The target is a YbaK/aminoacyl-tRNA synthetase-associated domain-containing protein.

Target sequence: MSRDLDLQPDTSQRLLSLLDDARAPYRLIRHAPEGRTDLASGLRGHPLDQAAKCLVVRVGTGRRSRRYVLAVVPGDRRLDMSRVRELYGGTDAAFAAREVAESLSGCVSGCVVPFTFRPDLDLVVDPALLVHDRIYFNAARLDLSVALPVSAYLSLARPRTAPLTVPPTGTRPLAGALGTAGAAAGSGRA

Starting minibinder sequence: QSEDEYEEEFRRAQKRVLEIGREHGYTRDQAESFLEFVYEIDMALAELSRETIEEFAEEFRREHLE

A model of the two together, with the target as the first chain:
């Protein structure tokens, strides 16, 4: 009985084995448990736009027909459901129910990884994330993250790429880039 | 519980989060951003109490709207 429990590696172990087998030059980052992309980016010490925010979306494609999409976007942008829907010629799109999202991703809230391990979960990445030299994400654990060069990510994950985000409103990300982080940015919204 | 039942229940839960956002004065776009914020924190939207969603709404306002 104990041997059967040892035969089901968790998603974190599966991810790290994939990276190790490929000799990918990733870095592990240990931190306090955190599932919010903005807060985890602070703990990891990088700009928010280098965080890979991973969201599971259900796209209706006809009567009793649907696709599930792992949508990966920069942490400083909002997923645009209409873009996901249009990409699939779908009738509607919404976040996937927890039970389905956990089953397809092998992850719980706050630590969904930007890799797919099942053929019934499509991987689509917004190219705005891919302009960086590396990306950051929780490694299927709330207290462990990976920094991964984008070139290694693309080679290993082989994602479909498509615009998935609402364009920025002209407000800089709050990560403090240019020395005026948070100044009046929220008051200029509307 | 079938997959269709989970999806329908979850659709109602997402609508409830959007409605609570609108009750807090959010525009349609702000309510959708709020829904994403909540989903990223906890995919189990159907299990969240109204009190918890309202606490998230106050947190979202402080961090993203003010």
């Amino acid at each position: 009985m104990s041997r059967d429990l040892d035969l089901q590696p968790d998603t974190s172990q599966r991810l790290l084995s994939l990276l190790d087998d490929a000799r990918a030059p990733y870095r592990l980052i240990r931190h306090a448990p955190e599932g919010r992309t903005d807060l985890a980016s602070g703990l990891r010490g990088h700009p928010l736009d280098q965080a890979a925010k991973c969201l599971v979306v259900r796209v209706g494609t006809g009567r009793r027909s649907r696709r599930y999409v792992l949508a990966v976007v920069p942490g400083d942008r909002r997923l645009d459901m209409s873009r996901v829907r249009e990409l699939y010629g779908g009738t509607d799109a919404a976040f996937a129910a927890r039970e389905v999202a956990e089953s397809l991703s092998g992850c719980v809230s706050g630590c969904v990884v930007p890799f797919t391990f099942r053929p019934d979960l499509d991987l689509v990445v917004d190219p705005a994330l891919l302009v960086h030299d590396r990306i950051y994400f929780n490694a299927a654990r709330l207290d462990l993250s990976v920094a991964l060069p984008v070139s290694a990510y693309l080679s290993l994950a082989r994602p479909r790429t498509a615009p998935l985000t609402v364009p920025p409103t002209g407000t800089r990300p709050l990560a403090g880039a240019l020395g005026t982080a948070g100044a009046a940015a929220g008051s200029g919204r509307a | 519980q079938s997959e269709d039942e989970y999806e329908e229940e979850f659709r109602r839960a997402q609508k409830r989060v959007l409605e609570i956002g609108r009750e807090h004065g959010y525009t349609r776009d702000q309510a959708e951003s709020f829904l994403e914020f909540v989903y990223e924190i906890d995919m189990a939207l159907a299990e969240l109490s109204r009190e918890t969603i309202e606490e998230f709404a106050e947190e979202f306002r402080r961090e993203h709207l003010e």

All structures and binding outcomes here come from computed interfaces, and none has been checked by experiment.

The first variant, E7D, is expected to bind about as well as the starting design, which remains the reference, the best design so far. In the binder's first helix, Glu7 lies against target Arg58 and hydrogen bonds to target Tyr68. The shorter aspartate gives up that hydrogen bond but forms a salt bridge with Arg58, so one polar interaction may compensate for the other.

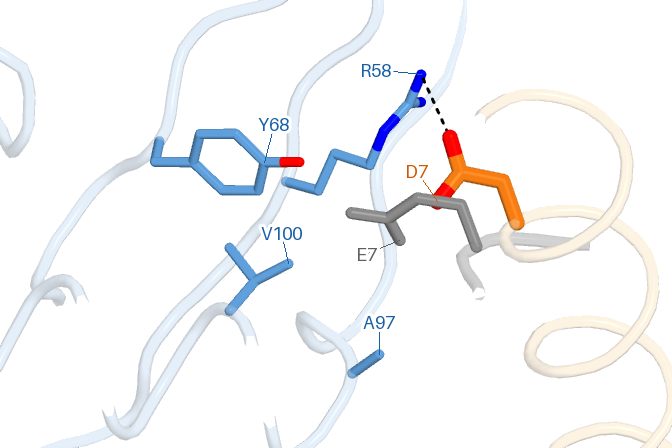
E7D, with the old side chain in gray, the new one in orange, and target Arg58, Tyr68, Ala97 and Val100 in blue. In every panel, a dashed line is a polar contact in that particular model; the description keeps to bonds found in a majority of the models.

E36M, in the second helix, is expected to reduce affinity sharply. Binder Glu36 forms a salt bridge with target Lys53 and a hydrogen bond to the backbone of Leu79, while resting against Leu55, Arg78 and Phe95. Methionine touches the same residues but makes neither polar interaction. Filling the space is apparently not enough at a site arranged to receive a carboxylate.

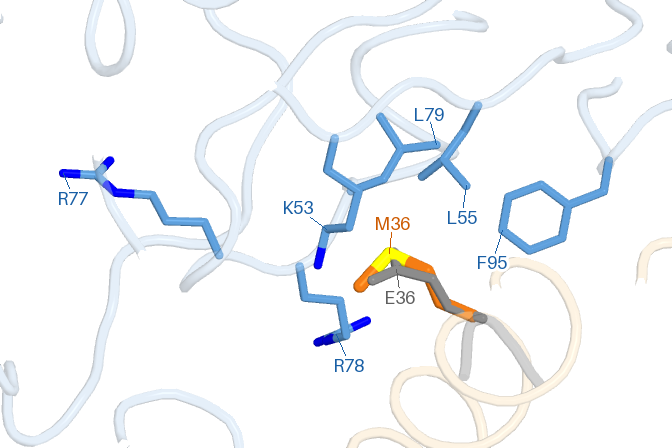
E36M among target Lys53, Leu55, Arg78, Leu79 and Phe95.

The pair L35V and Y39L is strongly disfavored by the calculation. In the reference, Leu35 and Tyr39 of the second helix both contact target Phe95, and Tyr39 also meets target Leu55 and hydrogen bonds to the Ala96 backbone. The variant cannot be placed reliably on the target. Smaller side chains and the missing hydroxyl could undermine this largely hydrophobic patch, but the effects of the two changes cannot be separated.

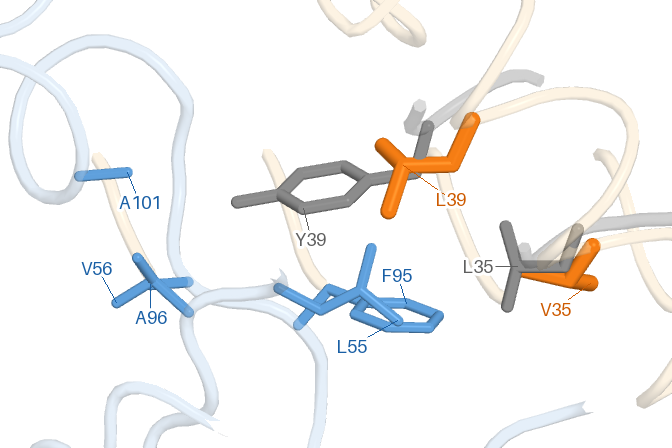
L35V and Y39L with target Leu55, Val56, Phe95 and Ala96.

With L35W, the design is expected to be a much weaker binder. Whereas binder Leu35 sits against target Phe95, tryptophan finds no lasting contact, and the binder adopts a different pose. The bulky indole probably does not fit the original arrangement.

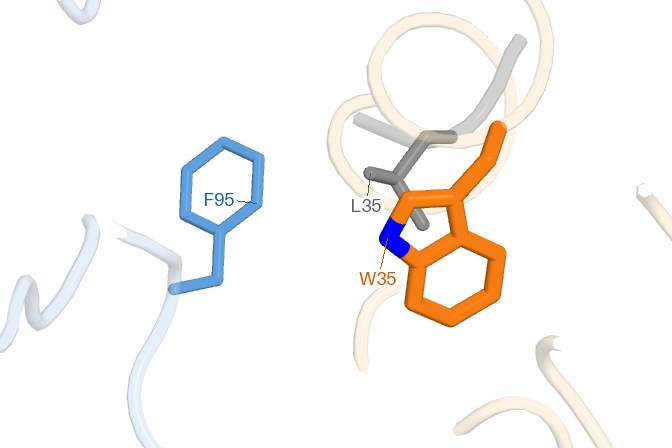
L35W beside target Phe95.

Combining E40S and I41W in the second helix is expected to reduce affinity. Binder Glu40 hydrogen bonds to both the backbone and the side chain of target Thr37 and lies against Lys53. Serine loses those bonds and only grazes its neighbors. At position 41, tryptophan contacts target Arg36, as isoleucine does. The lost reach to Thr37 may matter, although neither change is tested alone.

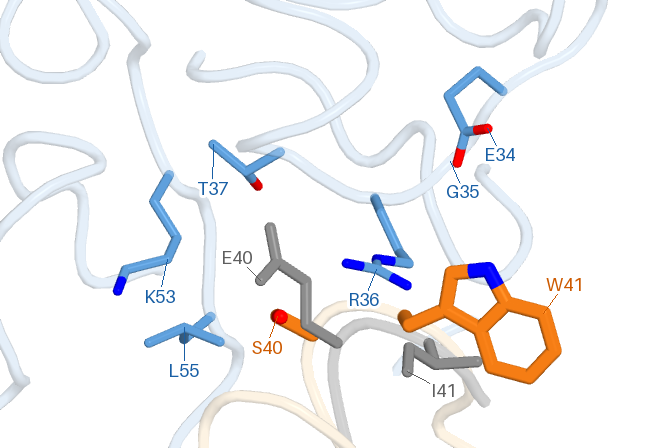
E40S and I41W near target Gly35, Arg36, Thr37 and Lys53.

E32R, a charge reversal in the same helix, is disfavored by the calculation. Binder Glu32 forms a salt bridge with target Arg78, which the new arginine scarcely reaches. Binder Asp29 also pairs with Arg78, so the change plausibly disturbs an acidic cluster, replacing attraction with repulsion.

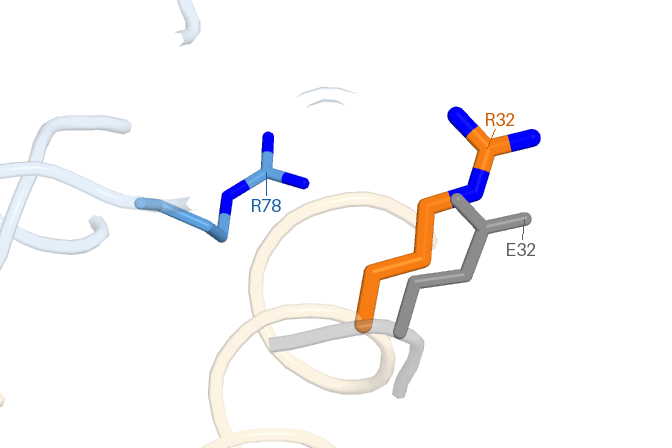
E32R next to target Arg78.

A variant carrying F37M and D42E is expected to be a far weaker binder. Binder Phe37, in the second helix, leans on target Arg36, while Asp42, in the following loop, just brushes target Ser109. No dependable pose emerges for the variant, so its contacts cannot explain the result. An aromatic ring is generally a good partner for arginine and its loss may matter, but the loop change could contribute too.

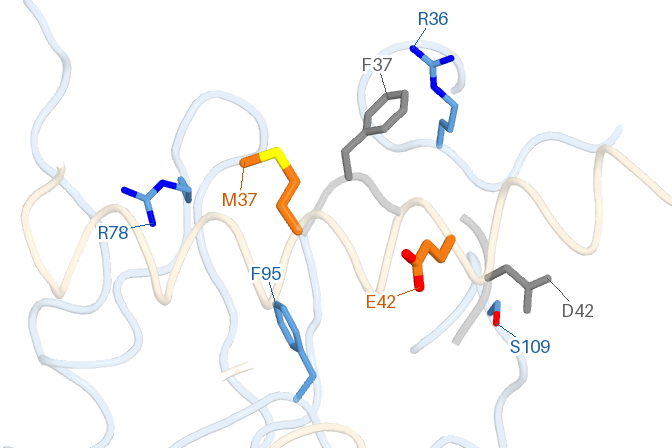
F37M and D42E, laid onto the reference pose, with target Arg36, Arg78, Phe95 and Ser109.

E3Y, near the start of the first helix, is expected to lower affinity. The salt bridge from binder Glu3 to target Arg66 disappears, and tyrosine offers only a glancing contact with target Tyr68. The neutral ring seems a poor exchange for the charge pair.

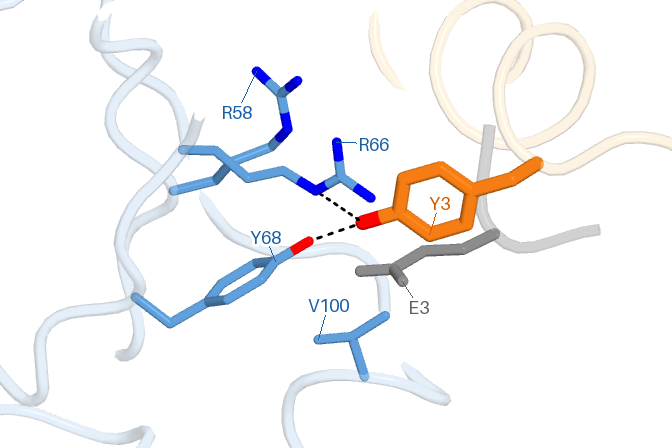
E3Y with target Arg58, Arg66, Tyr68 and Val100.

Y6H leaves predicted affinity essentially unchanged and is not kept. Binder Tyr6, in the first helix, rests on target Glu99, whereas histidine has no consistent partner on the target. That contact therefore appears to contribute little.

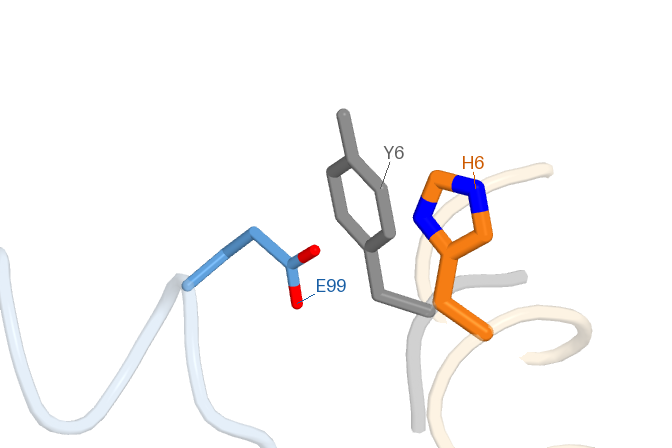
Y6H beside target Glu99.

Q14F, farther along the first helix, is expected to reduce affinity greatly. Binder Gln14 both lies against target Phe95 and hydrogen bonds to its backbone. With phenylalanine, the binder's position on the target becomes uncertain, leaving no new contacts to examine. The ring cannot supply that hydrogen bond and may also be too bulky for the space.

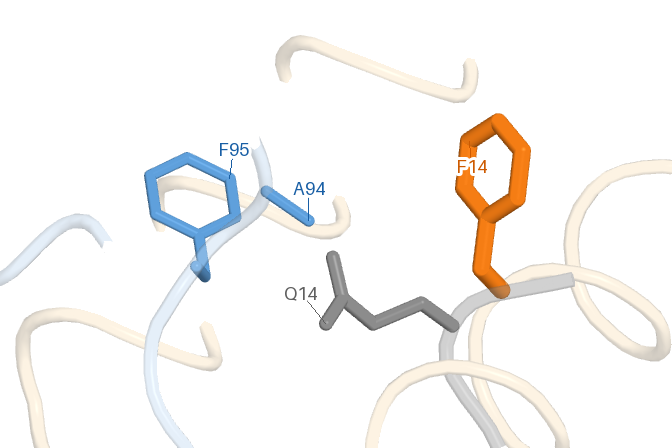
Q14F, laid onto the reference pose, with target Ala94 and Phe95.

Together, Y6L and Y26F are expected to enhance affinity, and this variant becomes the reference. Binder Leu6 contacts target Glu99, as the tyrosine does. Position 26, in the loop between the first two helices, makes no persistent target contact with either side chain. These contacts do not explain the gain. An effect on the binder's own structure is possible, but neither change can be credited alone. Both are carried forward.

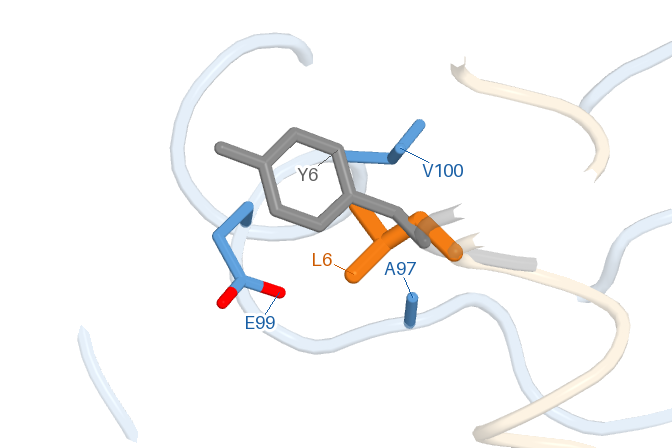
Y6L near target Ala97, Glu99 and Val100.

The combination of E7I and A44D is neither favored nor disfavored by the calculation, so the reference stands. There, binder Glu7 hydrogen bonds to target Tyr68 and the Ala97 backbone. Isoleucine loses both bonds and lies against target Arg58 and Arg66. Nearby, binder Glu3 picks up a hydrogen bond to Tyr68, and binder Asp4 pairs with Arg66. In the loop after the second helix, Asp44 adds a salt bridge to alanine's contact with target Arg98, but binder Glu47 loses its own bridge to that arginine. At both sites, partners seem to be exchanged with little net effect.

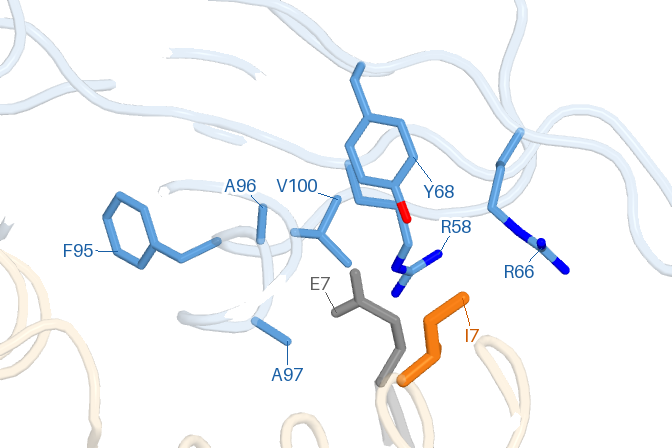
E7I among target Arg58, Arg66, Tyr68 and Ala97.

With E3D and Q14N, which each shorten a side chain in the first helix, the design is expected to be a weaker binder. Binder Glu3 pairs with target Arg66 and touches target Tyr68, but aspartate holds neither contact despite having the same charge. Binder Asn14 retains the hydrogen bond to the target Phe95 backbone while losing glutamine's packing there. Binder Tyr39 also shifts, leaving target Leu55 and bonding to the Val56 backbone. Reach may matter at either changed position or at both.

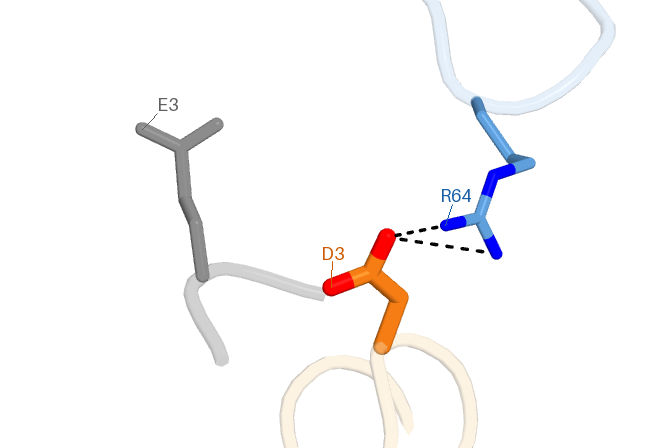
E3D, with the reference binder laid onto the new pose, and target Arg64.

M43Y, in the loop after the second helix, is disfavored by the calculation. Binder Met43 nestles among target Arg98, Ala101, Val108 and Ser109, and its backbone hydrogen bonds to Ser109. Tyrosine keeps only the packing against Arg98 and Ser109. Binder Glu40 also loses its bond to the target Thr37 backbone, and binder Glu47 its salt bridge with Arg98. A rigid ring probably cannot settle where the flexible methionine does, and so disturbs its neighbors.

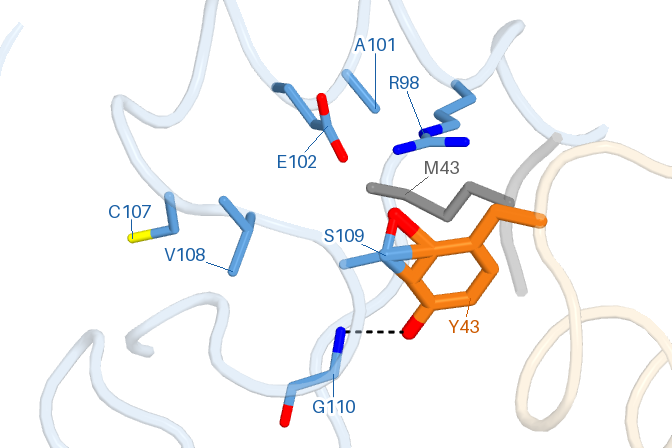
M43Y with target Arg98, Ala101, Val108 and Ser109.

For E59Q, in the third helix, expected affinity stays about level, and the change is not adopted. Binder Glu59 forms a salt bridge with target Arg36, which glutamine only skims. That bridge may be dispensable because binder Glu63 pairs with the same arginine.

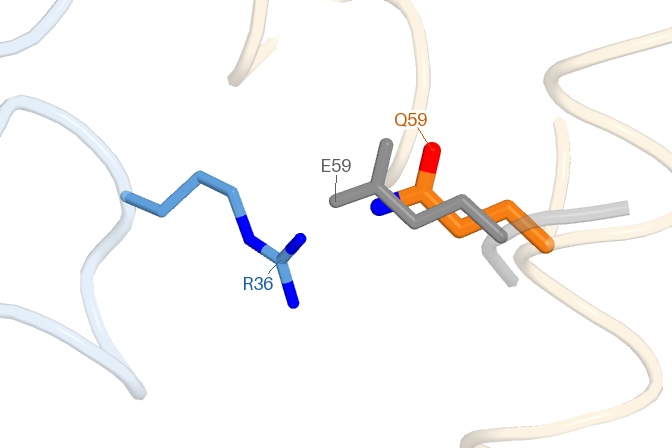
E59Q beside target Arg36.

E36Y is expected to make a far weaker binder. Tyrosine preserves the hydrogen bond from binder position 36 to the target Leu79 backbone and still touches Arg78 and Phe95, but loses the salt bridge with Lys53 and the contact with Leu55. Along the helix, binder Phe37 leaves target Arg36, and binder Glu40 loses its bond to the target Thr37 backbone. A new salt bridge between binder Asp4 and target Arg66 does not compensate. Methionine and tyrosine both forfeit the Lys53 pairing, which suggests that negative charge is central here.

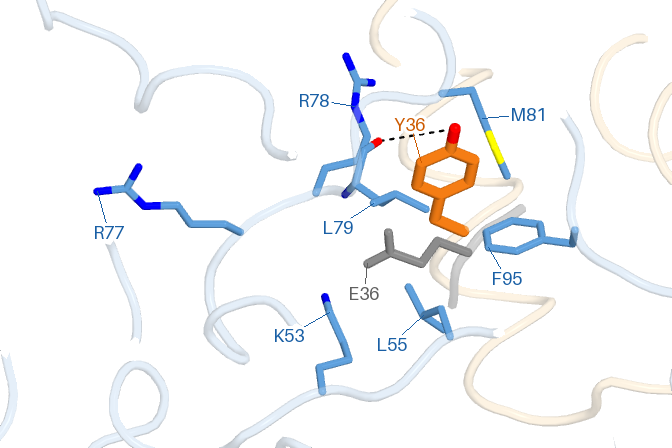
E36Y among target Lys53, Leu55, Arg78, Leu79 and Phe95.

E7Y makes no appreciable difference to predicted affinity, and the reference keeps its glutamate. Tyrosine gives up the hydrogen bonds to target Tyr68 and Ala97, stays against Arg58, and reaches target Ala94 and Asp92, hydrogen bonding to the latter. Binder Glu3 again takes over the bond to Tyr68, while binder Asp4 pairs with Arg58. Position 7 appears tolerant, perhaps because several alternative partners lie within reach.

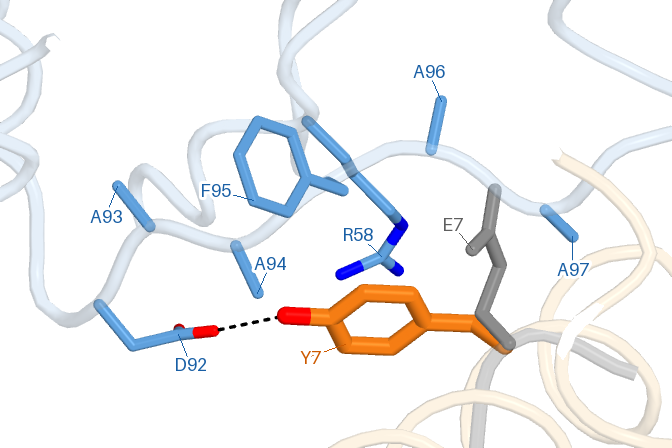
E7Y with target Arg58, Asp92, Ala94 and Ala97.

F10S, in the first helix, is expected to enhance affinity and becomes the new reference. Binder Phe10 covers target Phe95, Ala96 and Ala97, whereas serine touches only Ala97. Elsewhere on the helix, however, binder Glu3 gains a hydrogen bond to target Tyr68, and binder Glu7 gains contact with Ala96. Removing the large ring may let the helix sit more comfortably against the target, outweighing the packing lost locally.

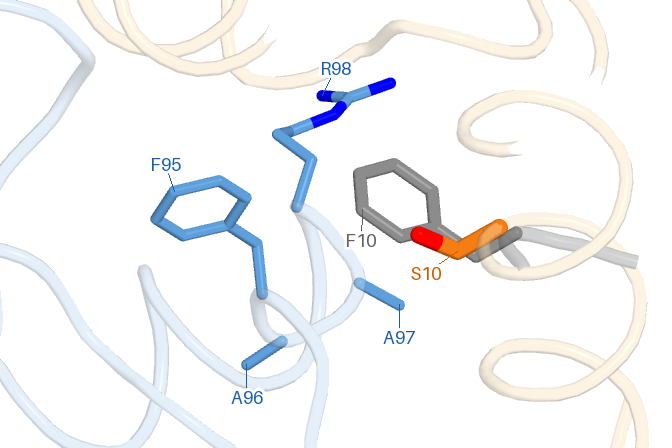
F10S near target Phe95, Ala96, Ala97 and Arg98.

The best design overall carries Y6L, F10S and Y26F, and is expected to be a much stronger binder than the starting design. Its interface is predicted with confidence.

Final sequence: QSEDELEEESRRAQKRVLEIGREHGFTRDQAESFLEFVYEIDMALAELSRETIEEFAEEFRREHLE

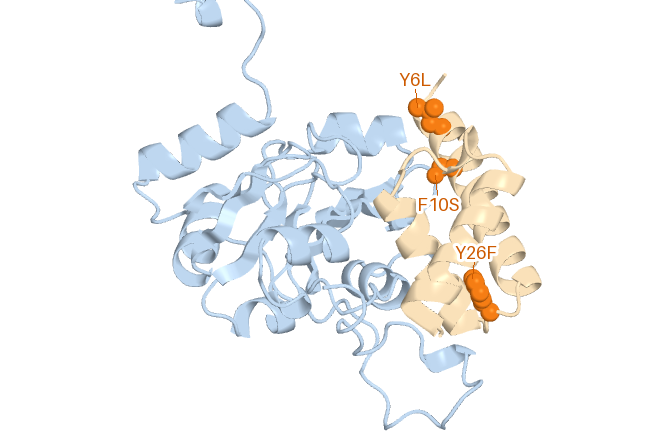
The final complex, with the target in pale blue, the binder in pale orange, and the side chains changed by Y6L, F10S and Y26F as orange spheres.

For this target, the predictions favor a binder that places acidic side chains around a closely fitted hydrophobic patch, with the second helix carrying much of the interface. The clearest preference is for glutamate at binder position 36, facing target Lys53. An acid at position 32 suits target Arg78, where a positive charge is best avoided, and glutamate at position 3 has the charge and length to reach target Arg66. Around target Phe95, the calculation favors binder Leu35 and the hydrogen bonding Gln14, while flexible Met43 suits the site by target Ala101 and Val108. The aromatic replacements tried at these three positions are all disfavored. Binder Phe37, Tyr39 and Glu40 also look worth keeping, though the evidence for them comes from paired changes.

There is more freedom at binder positions 6, 7 and 59. Small serine is favored over phenylalanine at position 10, and Leu6 with Phe26 is favored as a pair. In general, the predictions argue against trading a well-placed polar interaction at the center of the interface for extra bulk.